# Fitting an antibody to the charged strands of a DUF3006 protein

The site on this DUF3006 domain-containing protein from Bacillota posed a problem of mixed chemistry. Acidic, basic and hydrophobic side chains lay close together along its strands, so an antibody had to cover the greasy patches while accommodating charges of both signs.

Target sequence: MKAVIDRWEGEYAVLDIQGKIANIKKDQIPPDAREGDVLVKKHGQWMVDRKSSEKIKQETDHLADELWED

Starting antibody Fv: VH: EVQLVESGGGVVQPGRSLRLSCAASGFTFPNANMHWVRQAPGKGLEWVAVISYNGSEKYYADSVKGRFTISRDNSKSTLYLQMNNLRAEDTAVYYCARDRGDRSGSGRFVIEPIGYWGQGTLVTVSS VL: QSVLTQPPSVSAAPGQKVTISCSGSSSNIGFLQVSWYQQLPGTAPKLLIYDDDDRESGIPDRFSGSKSGTSATLGITGLQTGDEADYYCGTWDLSLEAEVFGGGTKLTVL

Modelled complex:
Amino acid sequence: MKAVIDRWEGEYAVLDIQGKIANIKKDQIPPDAREGDVLVKKHGQWMVDRKSSEKIKQETDHLADELWED
Amino acid sequence: EVQLVESGGGVVQPGRSLRLSCAASGFTFPNANMHWVRQAPGKGLEWVAVISYNGSEKYYADSVKGRFTISRDNSKSTLYLQMNNLRAEDTAVYYCARDRGDRSGSGRFVIEPIGYWGQGTLVTVSS
Amino acid sequence: QSVLTQPPSVSAAPGQKVTISCSGSSSNIGFLQVSWYQQLPGTAPKLLIYDDDDRESGIPDRFSGSKSGTSATLGITGLQTGDEADYYCGTWDLSLEAEVFGGGTKLTVL
């Protein structure tokens, strides 16, 4: 099960989990996580899923480049 | 001061219907998700349903799906529970409850702890 | 059916400490945050702890919460006779799309 960091609000990360919003305390989130990163929970800890996060970024960058061609 | 006052409980026969109301005051009613939670006599808490602040999303416990409908009228600061095809196992005190949350800017359902509870209204389903 | 598990009862003398456990699964406690509720005899439940370890306004600091893995714990120190109540853990379950509660723990202060 994966979550996406929607944004930061105060002491909380606002996570999108299966289309629902959960507010999770920042101290439970990896300190290197950024808005738009994909998180997974392994062994009771939130971790950045670098592969999924990088794939989403590459797809977004590619779509932006296509819009600016021509 | 937050106040939640339930009404509409009573004794009804199995198979009949009943509508509960919950009058809310002391907070901005359209900013909160609202819940029904019930407690059978001498038993623990059982969550029944939730409705989002604007009414766009509703979730139900499996035990009541298809028989109960949660609704709200934000202009009257009132939460409702329509209970159809009542069974003996629906006998309980029904609590109206407000979660701690605020409305979401995206309009999506926000998972929040239940924060404030009413005094409850008793529903007895007996032949 | 996926139910948070609590001991049915605990007891201790005034001034002592108790803990109440709440065991869940990866679809609830393991993913999301836990709340604790107090129900004094003949009254509606009242929120004590939310977001695993935050106390609701007006709740004294002798009530505390913690979580590890798929289990949560409510701690009560300096027990008073007024603490005799039923205590429930609660959280959302992602698989059921529902709020779930534990079965409740009756605290007796001897």

All structures and outcomes here were computed rather than measured, and the predicted effects on binding may be mistaken. Numbering runs sequentially along each chain and follows no antibody scheme.

In the starting model, heavy-chain CDR-H3 lay along a target strand, with Phe109 and Ile111 hydrogen-bonding backbone to backbone with target Ile21. Heavy-chain Arg108 paired with target Asp6 and Asp16. Light-chain acids met target Lys20 and Lys25, while light-chain Phe31 rested against target Met1, Lys41 and Trp46. A script chose the swaps, and each was compared with the working design, the best one up to that point.

## 1. Heavy-chain Ser106 to Asp

Swapping heavy-chain Ser106 to Asp put the design behind in the prediction. The serine, in CDR-H3, had made no lasting contact with the target, and the aspartate variant could not be placed reliably. With no lost contact to point to, the cause remained unclear. The starting antibody stayed the working design.

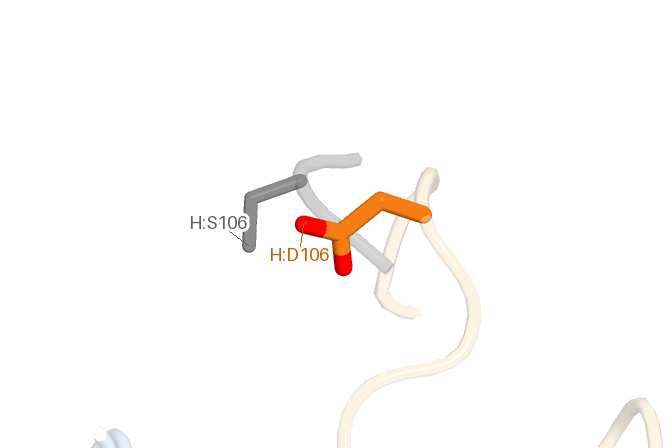
Heavy-chain Ser106 to Asp, overlaid on the earlier pose, with the old side chain gray, the new one orange and no target residue (blue in these close-ups) near enough to draw. Dashes in these pictures mark polar contacts in a single prediction; the text counts only contacts that most of the models share.

## 2. Light-chain Glu99 to Asp

With light-chain Glu99 changed to Asp, computed binding went up. The swap kept the negative charge and shortened this CDR-L3 side chain by one methylene. Neither residue touched the target steadily, so the contacts did not explain the gain, although an indirect effect on the loop was possible. Asp99 entered the working design.

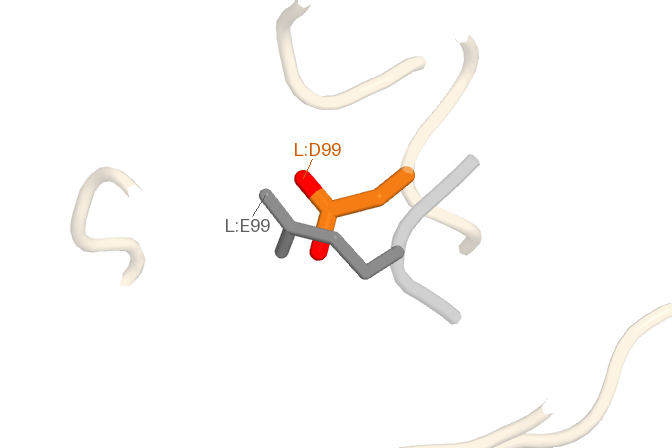
Light-chain Glu99 to Asp, with no target residue close enough to appear.

## 3. Light-chain Leu32 to Lys

The swap of light-chain Leu32 to Lys was predicted to destabilize the complex severely. The leucine, in CDR-L1, had only grazed target Ile17, Ala22 and Ile24, and with lysine the model settled on no dependable arrangement. Those neighbours were all nonpolar, which suggested that a charge was costly to hold there, with no acid among them to offset lost hydration. Leu32 was retained.

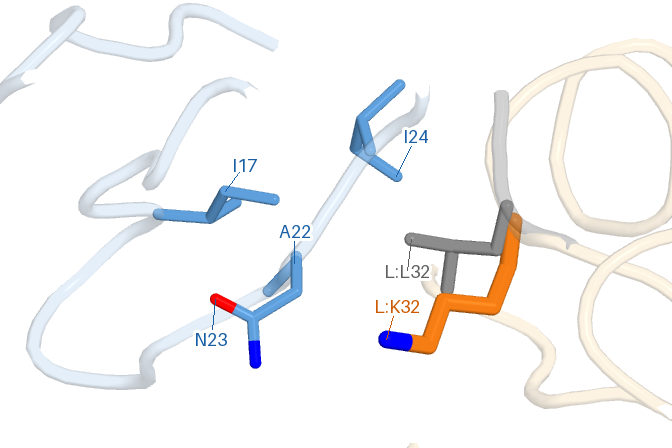
Light-chain Leu32 to Lys, overlaid on the earlier pose beside target Ile17, Ala22, Asn23 and Ile24.

## 4. Light-chain Gly30 to Glu

Predicted affinity fell when light-chain Gly30 was changed to Glu. The backbone of this CDR-L1 glycine had hydrogen-bonded to target Lys41. Glutamate lay against that lysine without forming a salt bridge, the hydrogen bond disappeared, and light-chain Phe31 lost its contact with target Ile17. The added side chain may have disturbed how the loop sat, and bringing opposite charges together did not compensate. The swap was dropped.

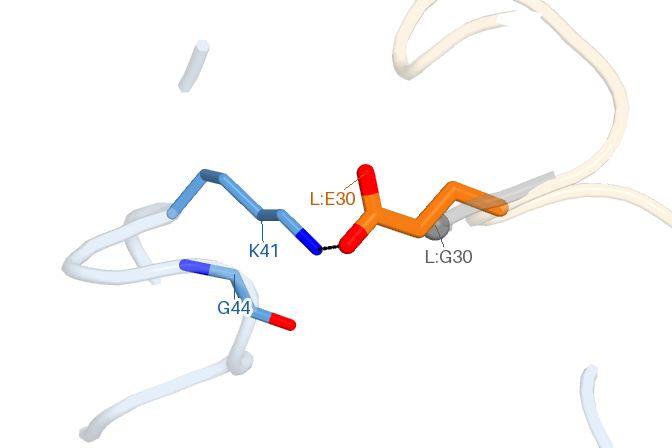
Light-chain Gly30 to Glu, with target Lys41 and Gly44.

## 5. Heavy-chain Ser106 to Asp

Heavy-chain Ser106 to Asp, now made alongside light-chain Asp99, came out ahead in the prediction. Like the serine, the aspartate had no steady partner on the target. Elsewhere, heavy-chain Arg108 came to rest against target Gly19, and light-chain Gln33 lost its hydrogen bond to the backbone of target Asn23.

These changes gave no clear reason for the reversal from trial 1. Asp99 was the only difference in sequence, so the result reflected either dependence on that background or variability in the prediction. Asp106 was carried forward.

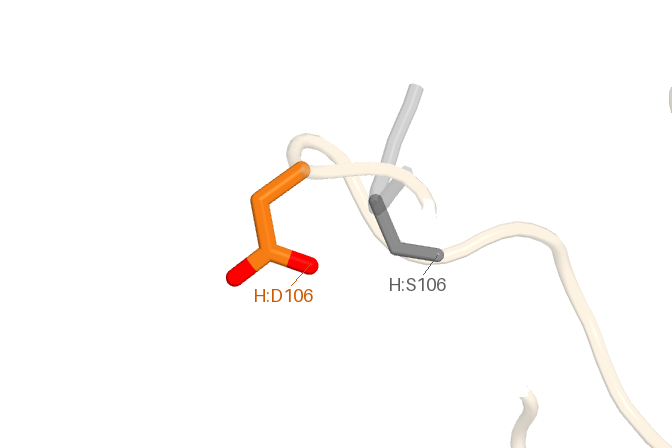
Heavy-chain Ser106 to Asp, with the old binder overlaid on the new pose and no target residue within drawing range.

## 6. Light-chain Ser95 to Ile

Changing light-chain Ser95 to Ile left computed binding about level. The CDR-L3 serine had made no persistent target contact, whereas isoleucine reached target Met1 and the antibody shifted its pose. Isoleucine and methionine are compatible nonpolar partners, but the shift may have offset whatever their contact offered. The working design kept Ser95.

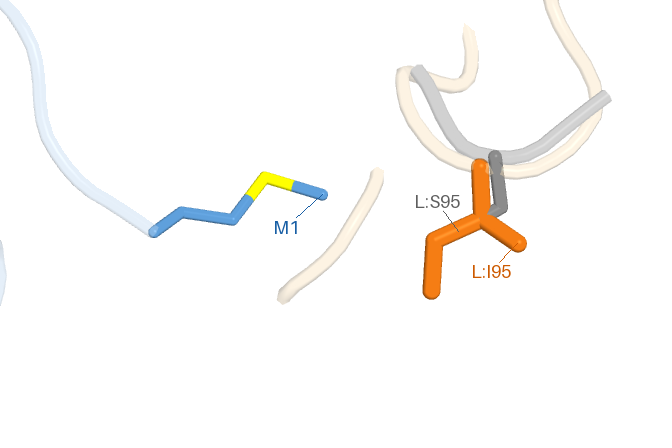
Light-chain Ser95 to Ile, next to target Met1.

## 7. Light-chain Asp52 to Glu

Light-chain Asp52 to Glu was predicted to be harmless, with no real benefit. Both acids, in CDR-L2, merely brushed Gln28 on a target helix, so the extra length found little use. Light-chain Gln33 gained hydrogen bonds to the backbone of target Asn23 and Lys25, while contacts were lost between heavy-chain Arg108 and target Gly19 and between light-chain Phe31 and target Ile17. The swap was not adopted.

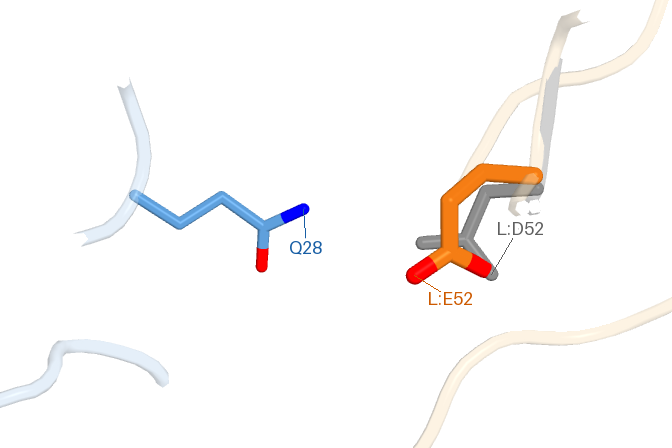
Light-chain Asp52 to Glu, near target Gln28.

## 8. Heavy-chain Arg108 to Ile

Computed binding went down sharply with heavy-chain Arg108 changed to Ile. This CDR-H3 arginine had formed salt bridges with target Asp6 and Asp16 and lain against target Gly19 and Ile21, despite the like charge of target Arg7 nearby. The isoleucine variant yielded no trustworthy pose. A short, uncharged side chain could not pair with the aspartates, which probably cost the loop an anchor. Arg108 stayed.

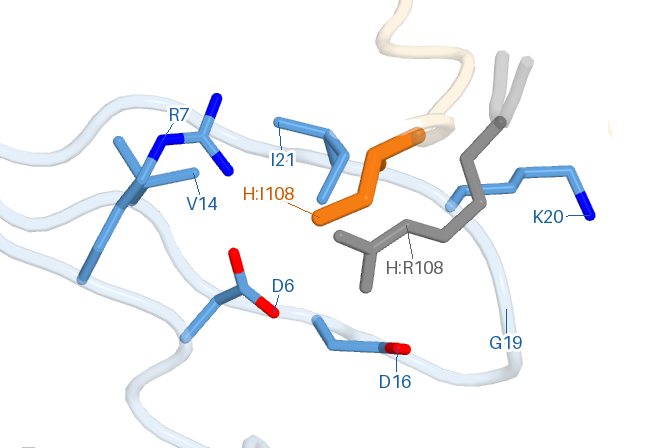
Heavy-chain Arg108 to Ile, overlaid on the earlier pose among target Asp6, Arg7, Val14, Asp16, Gly19, Lys20 and Ile21.

## 9. Heavy-chain Arg108 to Tyr

Swapping heavy-chain Arg108 to Tyr left the design far behind in the prediction. Tyrosine kept the contact with target Ile21 but lost the salt bridges and the contact with target Gly19. Light-chain Gln33 gained hydrogen bonds to the backbone of target Asn23 and Lys25, and light-chain Asp51 leaned on target Tyr12, without making up the deficit. Bulk and a hydroxyl group were apparently no substitute for positive charge, and the arginine remained.

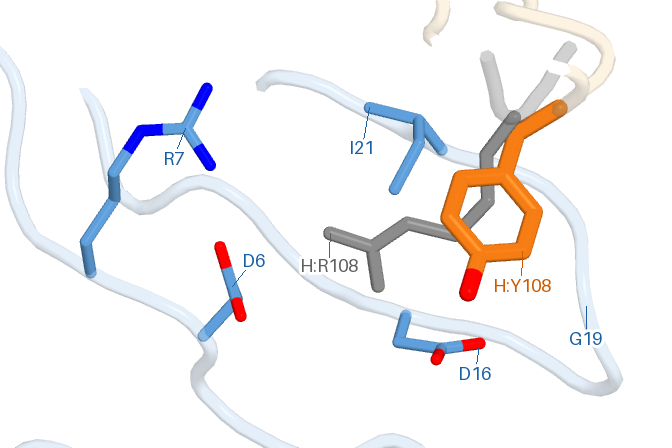
Heavy-chain Arg108 to Tyr, with target Asp6, Arg7, Asp16, Gly19 and Ile21.

## 10. Heavy-chain Gly101 to Phe

Heavy-chain Gly101 to Phe was predicted to stabilize the complex. Neither residue made steady contact with the target, but other parts of CDR-H3 engaged: heavy-chain Arg103 settled against target Asn23, and the backbone of heavy-chain Ser104 hydrogen-bonded to target Arg7. Light-chain Phe31 also reached target Lys2.

Phenylalanine allows fewer backbone conformations than glycine, so it may have favored a loop shape that presented its neighbours better. Phe101 joined the working design, in whose model heavy-chain Asp106 also formed a salt bridge with target Arg7.

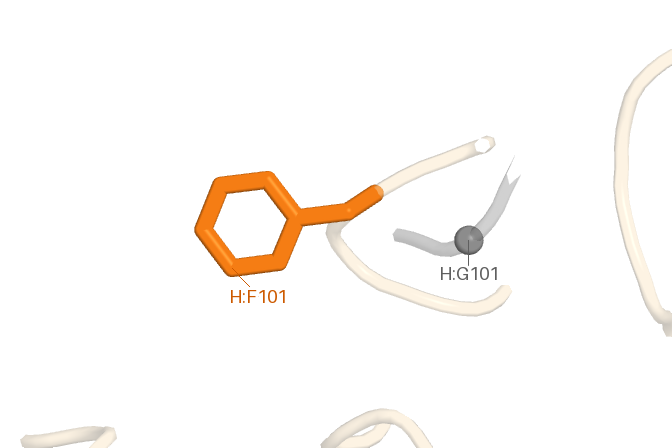
Heavy-chain Gly101 to Phe, with no target residue near enough to be shown.

## 11. Heavy-chain Phe109 to Tyr

Predicted affinity hardly moved when heavy-chain Phe109 became Tyr. Either CDR-H3 ring lay against target Lys20, and the backbone bond to target Ile21 persisted, so the added hydroxyl seemed to matter little. Light-chain Phe31 traded its packing against target Lys2 and Lys41 for a backbone hydrogen bond to Lys41. Light-chain Leu32 gained contact with target Ala22, and light-chain Leu94 left target Ile17. Phe109 was kept.

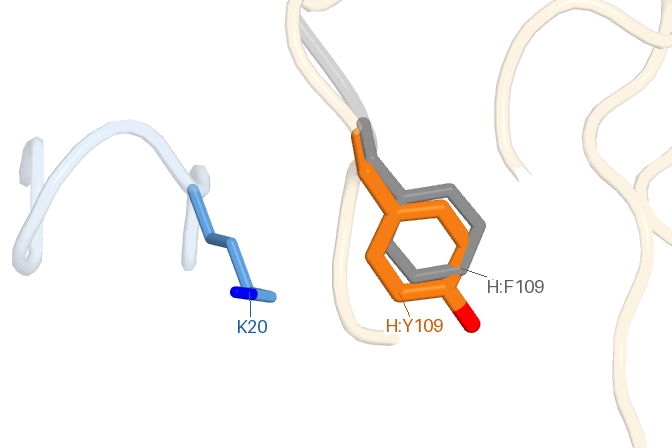
Heavy-chain Phe109 to Tyr, beside target Lys20.

## 12. Heavy-chain Arg108 to Tyr

Heavy-chain Arg108 to Tyr, this time with heavy-chain Phe101 present, was predicted to be very harmful. The salt bridges to target Asp6 and Asp16 vanished, and the ring only skimmed target Gly19 and Ile21. The additional CDR-H3 contacts in the working design had evidently not made the arginine dispensable, and the swap was rejected.

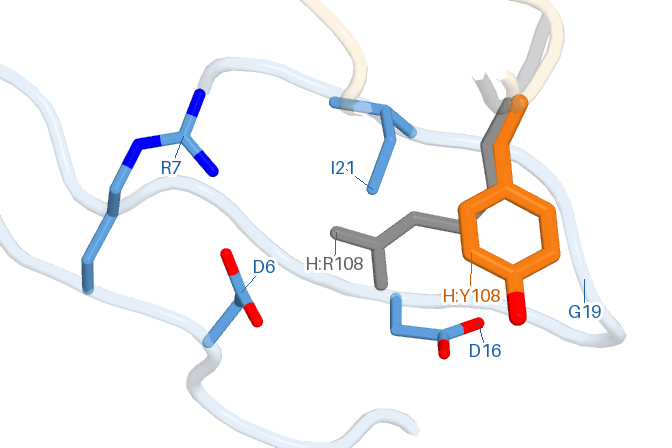
Heavy-chain Arg108 to Tyr, shown among target Asp6, Arg7, Asp16, Gly19 and Ile21.

## 13. Heavy-chain Ser104 to Met

The swap of heavy-chain Ser104 to Met came out roughly even in the prediction. The serine's backbone had hydrogen-bonded to target Arg7, whereas methionine held no steady contact, and the salt bridge from heavy-chain Asp106 to Arg7 was lost too. This suggested that the CDR-H3 links to Arg7 contributed little net stability, as is common where water competes for polar groups. Ser104 remained.

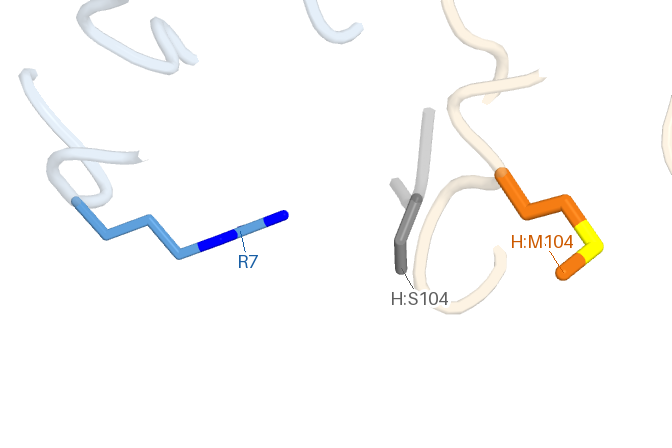
Heavy-chain Ser104 to Met, with target Arg7.

## 14. Light-chain Asp54 to Glu

Computed binding was essentially unchanged by light-chain Asp54 to Glu. Both CDR-L2 acids formed a salt bridge with target Lys25, and the longer glutamate also lay against it. The flexible lysine could presumably meet a carboxylate at either reach. The working design kept Asp54.

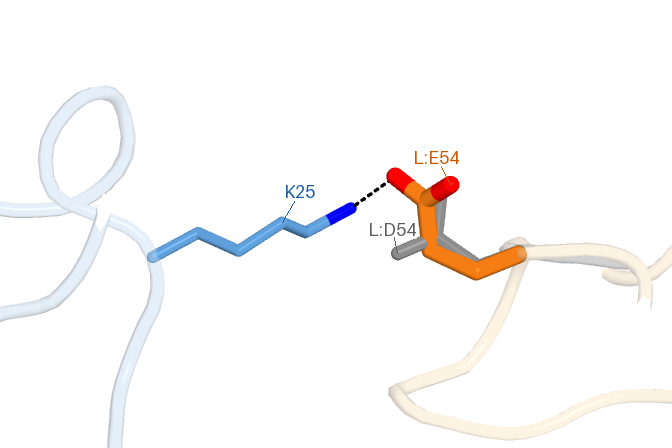
Light-chain Asp54 to Glu, beside target Lys25.

## 15. Light-chain Leu32 to Ile

Light-chain Leu32 to Ile was predicted to be neutral. Leucine had lightly touched target Ile17 and Ala22, and isoleucine grazed only Ile17. The backbone hydrogen bond from light-chain Gly30 to target Lys41, absent from the working design's model, reappeared. Set beside the lysine result, this suggested that nonpolar character mattered more here than exact branching. The swap was not taken up.

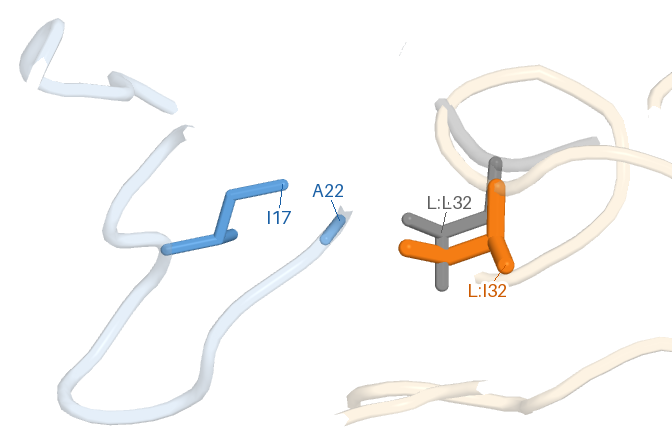
Light-chain Leu32 to Ile, with target Ile17 and Ala22.

## The resulting design

The best design was the one from trial 10, which combined light-chain Glu99 to Asp, heavy-chain Ser106 to Asp and heavy-chain Gly101 to Phe. It came out far ahead of the start in the prediction, and its interface was modelled with confidence. None of these residues had contacted the target steadily when introduced, so their effects were probably indirect.

Final antibody Fv: VH: EVQLVESGGGVVQPGRSLRLSCAASGFTFPNANMHWVRQAPGKGLEWVAVISYNGSEKYYADSVKGRFTISRDNSKSTLYLQMNNLRAEDTAVYYCARDRFDRSGDGRFVIEPIGYWGQGTLVTVSS VL: QSVLTQPPSVSAAPGQKVTISCSGSSSNIGFLQVSWYQQLPGTAPKLLIYDDDDRESGIPDRFSGSKSGTSATLGITGLQTGDEADYYCGTWDLSLEADVFGGGTKLTVL

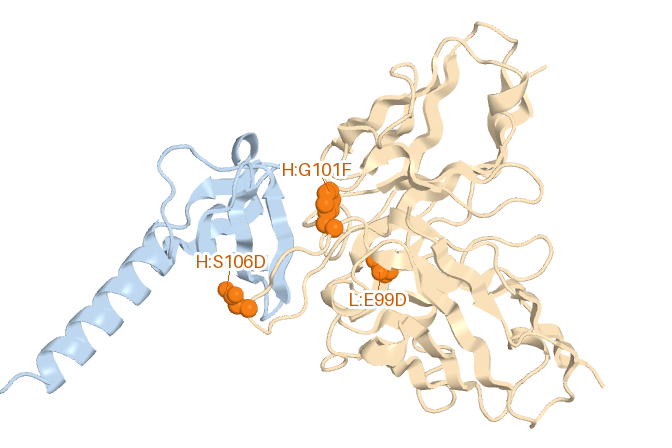
The whole final complex, with the target pale blue, the antibody pale orange and the side chains that differ from the start as orange spheres.

## What this target wants from a binder

Most clearly, the predictions favored arginine at heavy-chain position 108, facing target Asp6 and Asp16. Beside it, heavy-chain residues 109 and 111 paired with the backbone of target Ile21, and either Phe or Tyr at 109 covered target Lys20. Elsewhere in CDR-H3, Phe was preferred at 101, as was Asp at 106 once light-chain Asp99 was present.

On the light chain, the models favored Leu or Ile at 32, Gly over Glu at 30, and Asp over Glu at 99. Either acid served at 54, opposite target Lys25. Light-chain Phe31 against target Met1 and Trp46, Asp53 against target Lys25, and Glu97 against target Lys20 also carried the modelled interface, though none was varied.

The predictions argued most strongly against replacing heavy-chain Arg108 with an uncharged residue or putting lysine at light-chain position 32. Added contact with target Met1 or Lys25 brought no computed gain, so loop positions that do not touch the target deserved attention too.